Q: The target is a bacterial carrier domain-containing protein, possibly just one domain of it, and the binder is a nanobody.

Target: MKKKELLIKLTTIFRDIMDDEDITLTDSTCADDIDEWDSLTNIQLIVAIEKEFGIKIKSGQIQSWNNVGEMVEDLLKELKDRN

Starting nanobody: EVQLVESGGGVVQPGGSLRLSCAASGFTIKIYAMYWYRQAAGIERELIASIAGFGITEYVDSVKGRFTISRDNSENTMYLQMNSLRAEDTGLYYCAKGSDDGPLGLYPYGGPVDVWGQGTLVTVSS

Folding the sequences together gives this model.
Amino acid sequence: MKKKELLIKLTTIFRDIMDDEDITLTDSTCADDIDEWDSLTNIQLIVAIEKEFGIKIKSGQIQSWNNVGEMVEDLLKELKDRN
Amino acid sequence: EVQLVESGGGVVQPGGSLRLSCAASGFTIKIYAMYWYRQAAGIERELIASIAGFGITEYVDSVKGRFTISRDNSENTMYLQMNSLRAEDTGLYYCAKGSDDGPLGLYPYGGPVDVWGQGTLVTVSS
């Protein structure tokens, strides 16, 4: 899966979970950039991502991400390794 | 030898500021949710601030806008900047390491705690 394709899928998930159709994602996007992104919606977001891609993400990895770009980088690795 | 060591506590006047530090050894703070708790005399420890991935921070209502949690992963240290201090902020302040238990390890107001620091005393008095 290419990065651009992954970002499109993630944007759809973010917009659905945050109930905000105006959300756009960049590599630097973090919780401060999206008002609706808090601890609860973060849990919902991760569950939706795991379901969408059929993966399990460890708590330590989630905690390590500073922004969307770091998450995308690791997700691309995980999805490649599953192939 | 997992350890958390708090520092920066002291005596300060109402309206003053203090910055607490929590130096971690034996683990990397970046991969855990991290917390500040406080304990006033005769009261249970209270979660007051948390920091997790994506820069997500949470605060108890009584400190919102006055306290800021942060971490410096290169120094393996967490901080609590406390501004506009009040008498009711007096107490022992503990940093805490979240556990790696559970499906996501993320909670709105904190999760299971693995390790506690020894505490640093903050006294706000005239």

Where do they meet?

A: The site spans helices and loops, including target W37, S39, N42 and I43 and the stretch from S59 to M71. All structures and binding effects here are computed, not measured. Numbering is sequential along each chain, and residues are the binder's unless marked as the target's.

In CDR2, F54 rests against target W37, N42, W65, N67 and M71, with backbone-to-backbone hydrogen bonds to target A31 and W65. CDR1 meets target G60 and S64, and CDR3 reaches target I43 and I46. Each trial is compared with the parent, the best design so far.

Q: What does F54I do?

A: It is predicted to bind far worse. The ring's contacts give way to an uncertain binding position. Isoleucine is hydrophobic too, but probably cannot replace a flat aromatic face against target W37 and W65.

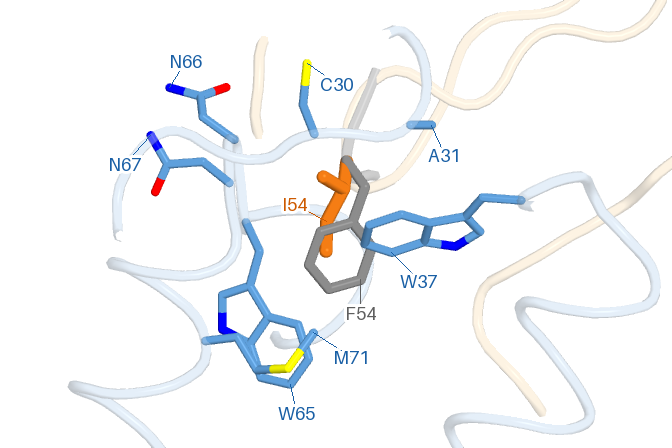
F54I near target W37, W65 and M71, with the old side chain gray, the new one orange and target residues blue. Throughout, dashed lines are the polar contacts of just the one model drawn; the text counts only contacts that most of the models share.

Q: And F54W/L104Y?

A: The modelled interaction gets weaker. F54 had its tryptophan neighbours and L104, in CDR3, lay against target I43 and I46, but the variant cannot be reliably placed. Either larger side chain might crowd its patch.

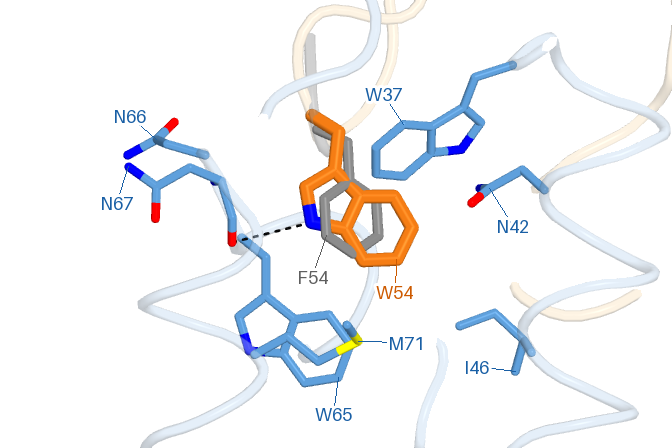
F54W beside target W37, N42 and W65.

Q: What about Y107P, in CDR3?

A: It is predicted to be harmless but no gain, so the parent stays. Y107 only grazed target S39 and proline makes no lasting contact, so there was apparently little to lose. I31 shifts from target G60 to S64.

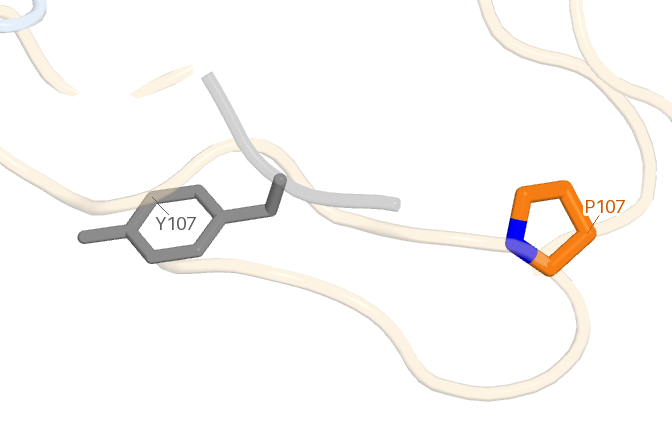
Y107P, with the parent overlaid on the variant's pose.

Q: How does A52G/F54L fare?

A: It is predicted to impair binding greatly. A52, in CDR2, only brushed target Q63, whereas F54 was extensively engaged, and the variant has no dependable placement. Losing the ring is a plausible cause, though glycine could also loosen the loop.

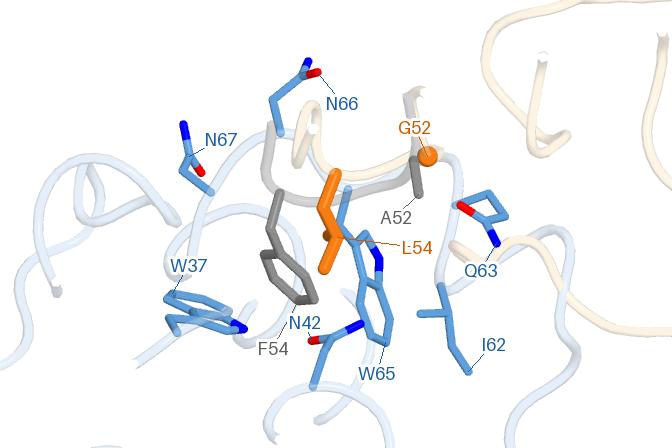
A52G/F54L overlaid on the parent's pose, near target W37, Q63 and W65.

Q: What happens with I31S/G102P?

A: It is predicted to bind better and becomes the parent. In CDR1, I31 leaned on target G60, which serine only skims. In CDR3, G102 had no stable contact, while proline sits against target S59 and hydrogen-bonds to it through the backbone. D101 gains hydrogen bonds to the backbone of target S59 and G60, and K30 trades packing against target S64 for a salt bridge with target E70. Proline may steady CDR3, but neither swap can take sole credit.

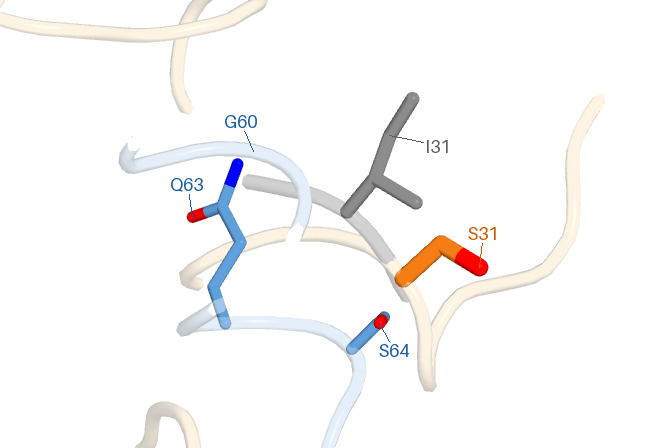
I31S beside target G60, Q63 and S64.

Q: And S31D/G53I?

A: The pair is far less likely to bind, by the model. S31 lightly touched target G60, Q63 and S64, and G53, in CDR2, target I62, Q63 and W65. No clear binding position emerges afterwards. Position 53 may lack room for a side chain, or the new charge may fit poorly.

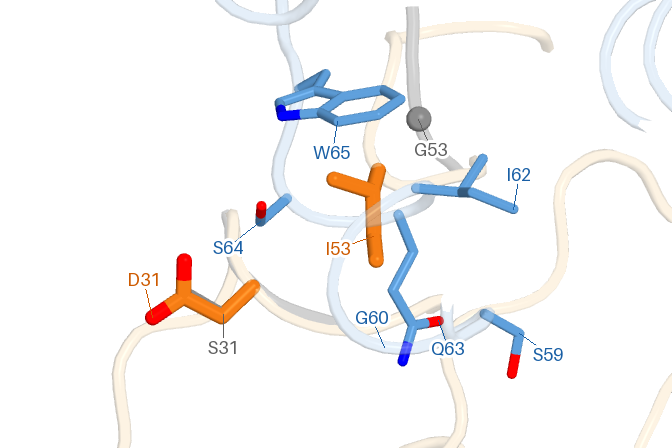
S31D/G53I overlaid on the parent's pose, near target G60, Q63 and W65.

Q: What does K30S/A52I do?

A: The modelled interaction gets stronger, and both swaps carry forward. In CDR1, serine keeps only glancing contacts, giving up K30's salt bridge to target E70 and hydrogen bond to the backbone of target S64. Position 52 has no steady contact before or after. Elsewhere, I56 gains target W37 and L104 gains target I46, while Y109 leaves target S39. The benefit may be indirect, through how the loops settle.

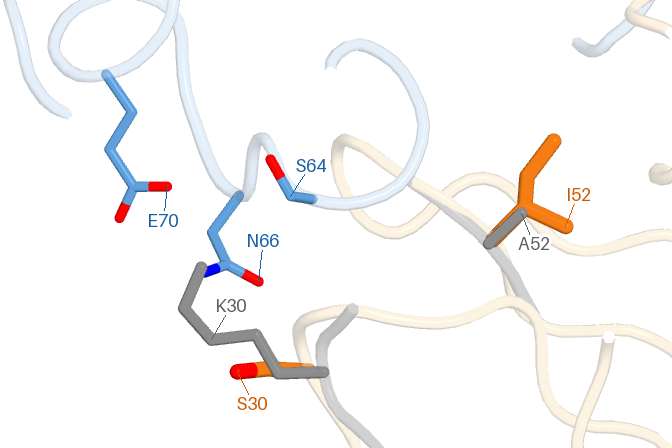
K30S/A52I with target S64, N66 and E70.

Q: How about F54Y/I56L, both in CDR2?

A: It is predicted to be very harmful. The parent's residues together covered target W37, D38, S39, N42 and W65, but the variant's placement is unreliable. An added hydroxyl or altered branching may be too much for a close fit.

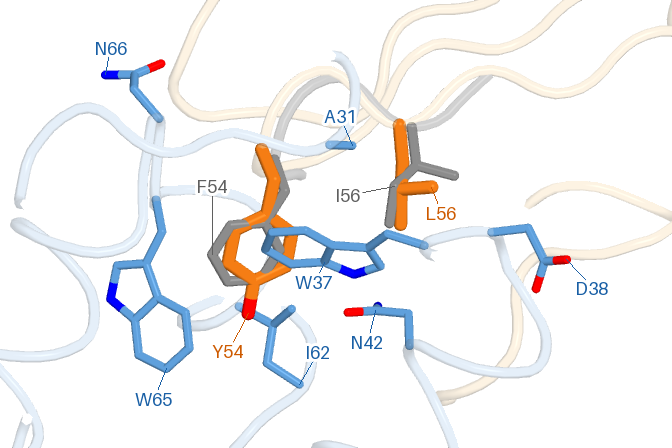
F54Y/I56L near target W37, D38, N42 and W65.

Q: And D101S?

A: It is predicted to bind worse. D101 hydrogen-bonded to target S59 and the backbone of target S59 and G60; serine holds neither. P102's hydrogen bond and L104's contact with target I46 also go, suggesting that the carboxylate helps seat CDR3.

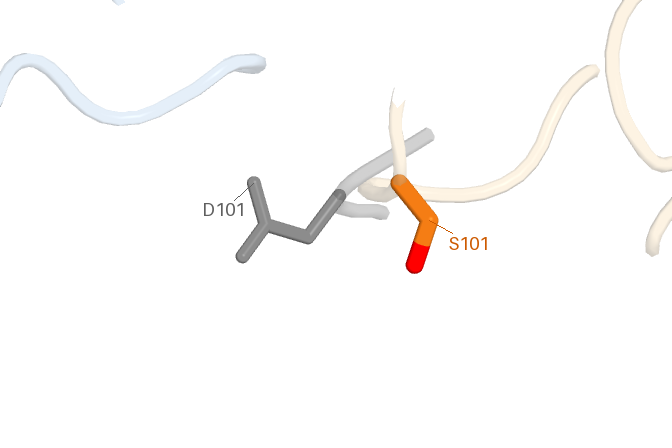
D101S, with the parent overlaid on the variant's pose.

Q: What about D101E/Y107R?

A: The modelled interaction gets much weaker. Glutamate keeps the charge but loses D101's hydrogen bonds, merely grazing target S59, perhaps because it is too long. Y107 rests on target Q63 in this parent, while arginine finds no lasting partner. Either swap could be responsible.

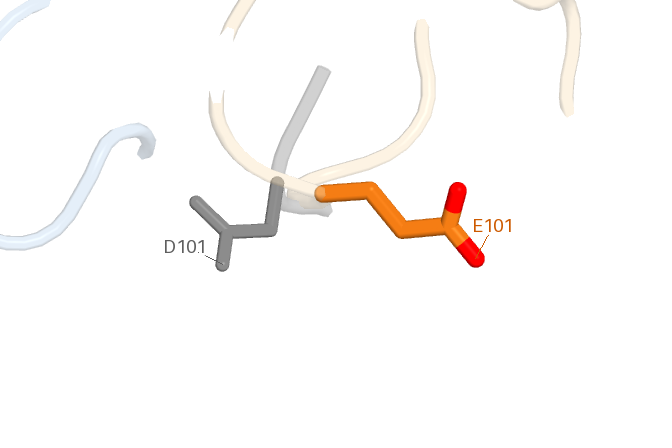
D101E, with the parent overlaid on the variant's pose.

Q: How does S31P/L104V fare?

A: It is predicted to impair binding severely. Proline sits more firmly against target S64 than serine did, while position 104 moves from target I46 to S59. Valine may be too short for the hydrophobic patch, or proline may strain CDR1.

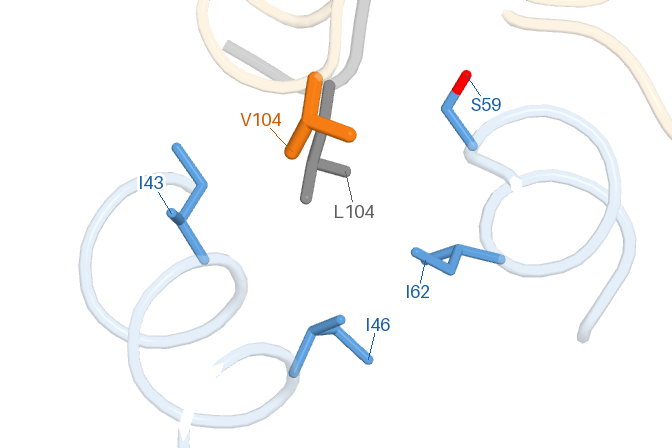
L104V with target I43, I46, S59 and I62.

Q: And S31Y?

A: Predicted binding is about unchanged, and the parent stays. Tyrosine turns a light touch on target S64 into packing, and framework R71 gains a hydrogen bond to target N66. There seems to be room here, but extra contact brings no clear benefit.

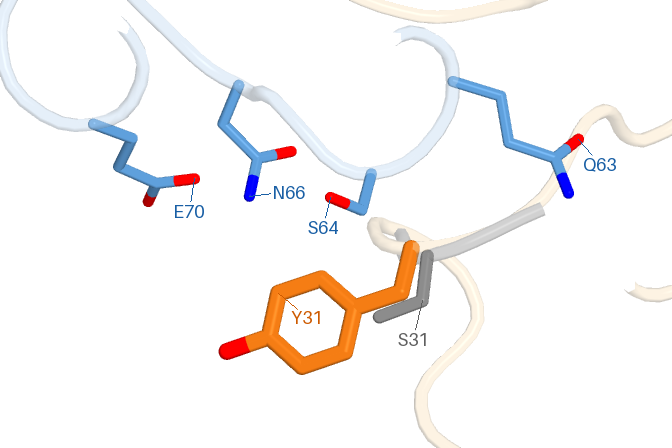
S31Y near target Q63, S64 and N66.

Q: What does S31I/F54W do?

A: It is predicted to bind far worse. Isoleucine settles against target S64, which serine only brushed. Tryptophan keeps F54's backbone bonds and most of its neighbours, adding target V68 and a hydrogen bond to target N42. L104 loses target I46, but the contacts do not readily explain so large a drop.

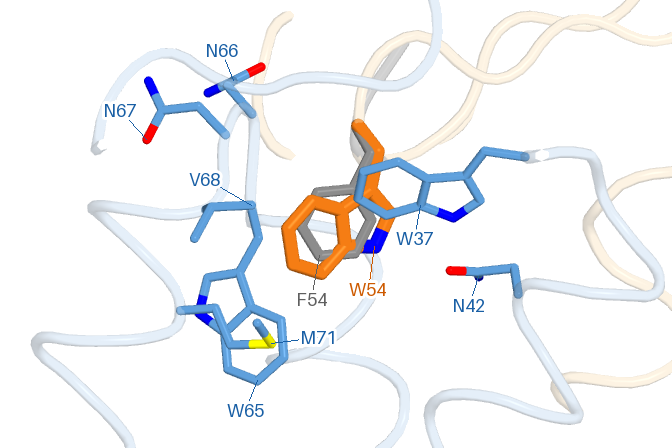
F54W among target W37, N42, W65 and V68.

Q: What about P102A?

A: This swap is predicted to improve binding and joins the parent. Alanine gives up proline's packing against target S59 and Q63 but keeps the backbone hydrogen bond to target S59. G53 gains a backbone hydrogen bond to target Q63 and Y107 reaches target S59, although D101 loses its bond to target G60. A small, less constrained residue may let its neighbours fit better.

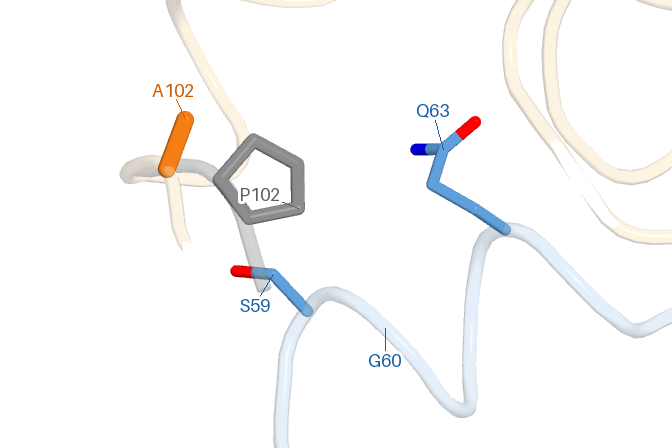
P102A beside target S59, G60 and Q63.

Q: And A102D?

A: By the model, it is much less likely to bind. The backbone hydrogen bond to target S59 fades to a faint touch, L104 loses target I46, and Y107 loses target S59. Another negative charge beside D100 and D101 may distort the loop.

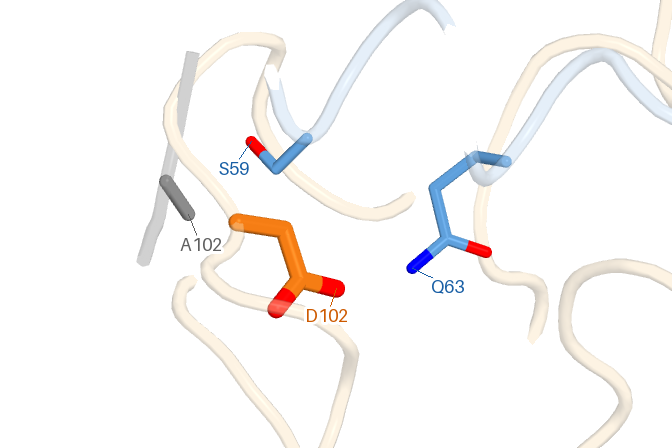
A102D beside target S59 and Q63.

Q: How does F54S/A102Y fare?

A: It is predicted to be very harmful. Serine removes the ring that met target W37 and W65, and tyrosine adds bulk where alanine bonded to target S59. The resulting pose is too uncertain to read, and the two effects cannot be separated.

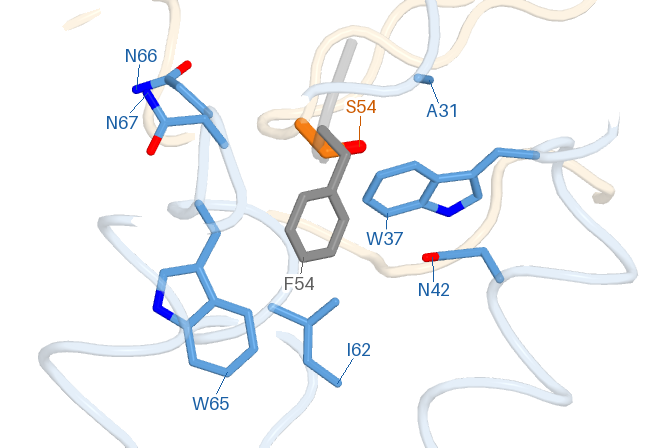
F54S overlaid on the parent's pose, near target W37, N42 and W65.

Q: And S30R/Y107R?

A: The modelled interaction gets far weaker. R30 forms a salt bridge with target E70 where serine had only light contacts, but R107 loses tyrosine's hold on target S59 and Q63. Both trials containing Y107R fare badly, which casts suspicion on it without isolating it.

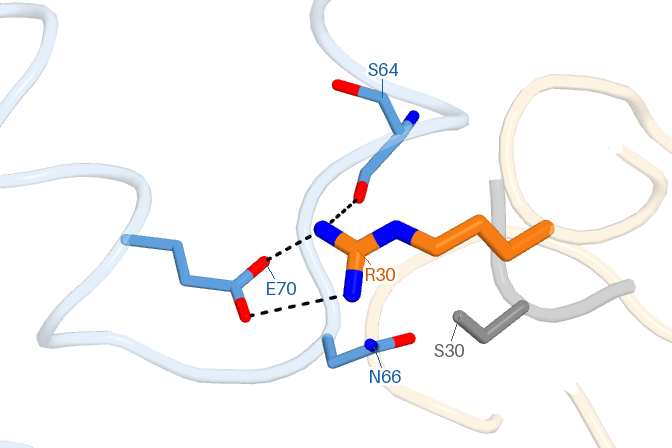
S30R near target S64, N66 and E70.

Q: Which design is best overall?

A: The one carrying K30S/I31S/A52I/G102A, which is predicted to bind far better than the start, with a confidently modelled interface.

Final nanobody: EVQLVESGGGVVQPGGSLRLSCAASGFTISSYAMYWYRQAAGIERELIASIIGFGITEYVDSVKGRFTISRDNSENTMYLQMNSLRAEDTGLYYCAKGSDDAPLGLYPYGGPVDVWGQGTLVTVSS

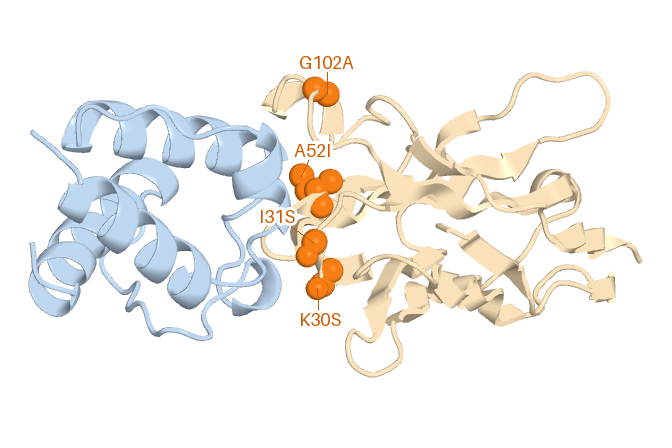
The whole final complex, with the target pale blue, the binder pale orange and side chains that differ from the start as orange spheres.

Q: What does this target want from a binder?

A: In CDR2, the predictions favor phenylalanine at 54, its ring against target W37, W65 and M71 and its backbone bonded to target A31 and W65. Every variant replacing it is predicted to bind worse, though only F54I isolates the position. Around it, the favored design keeps tiny G53 at target Q63, hydrophobic I56 across target W37 and N42, and polar E58 bonded to target S39.

In CDR3, they favor aspartate over serine at 101, and small, neutral alanine over proline or aspartate at 102. In the final model, the backbones of D100 and A102 bond to target G60 and S59, respectively. Leucine at 104 covers target I43, I46 and I62, and aromatic Y107 lies against target S59 and Q63.

CDR1 seems less demanding: serine or tyrosine serves at 31, and a salt bridge from 30 to target E70 appears dispensable. On the weaker evidence of paired swaps, the predictions also discourage bulk at 53, valine or tyrosine at 104, and arginine at 107.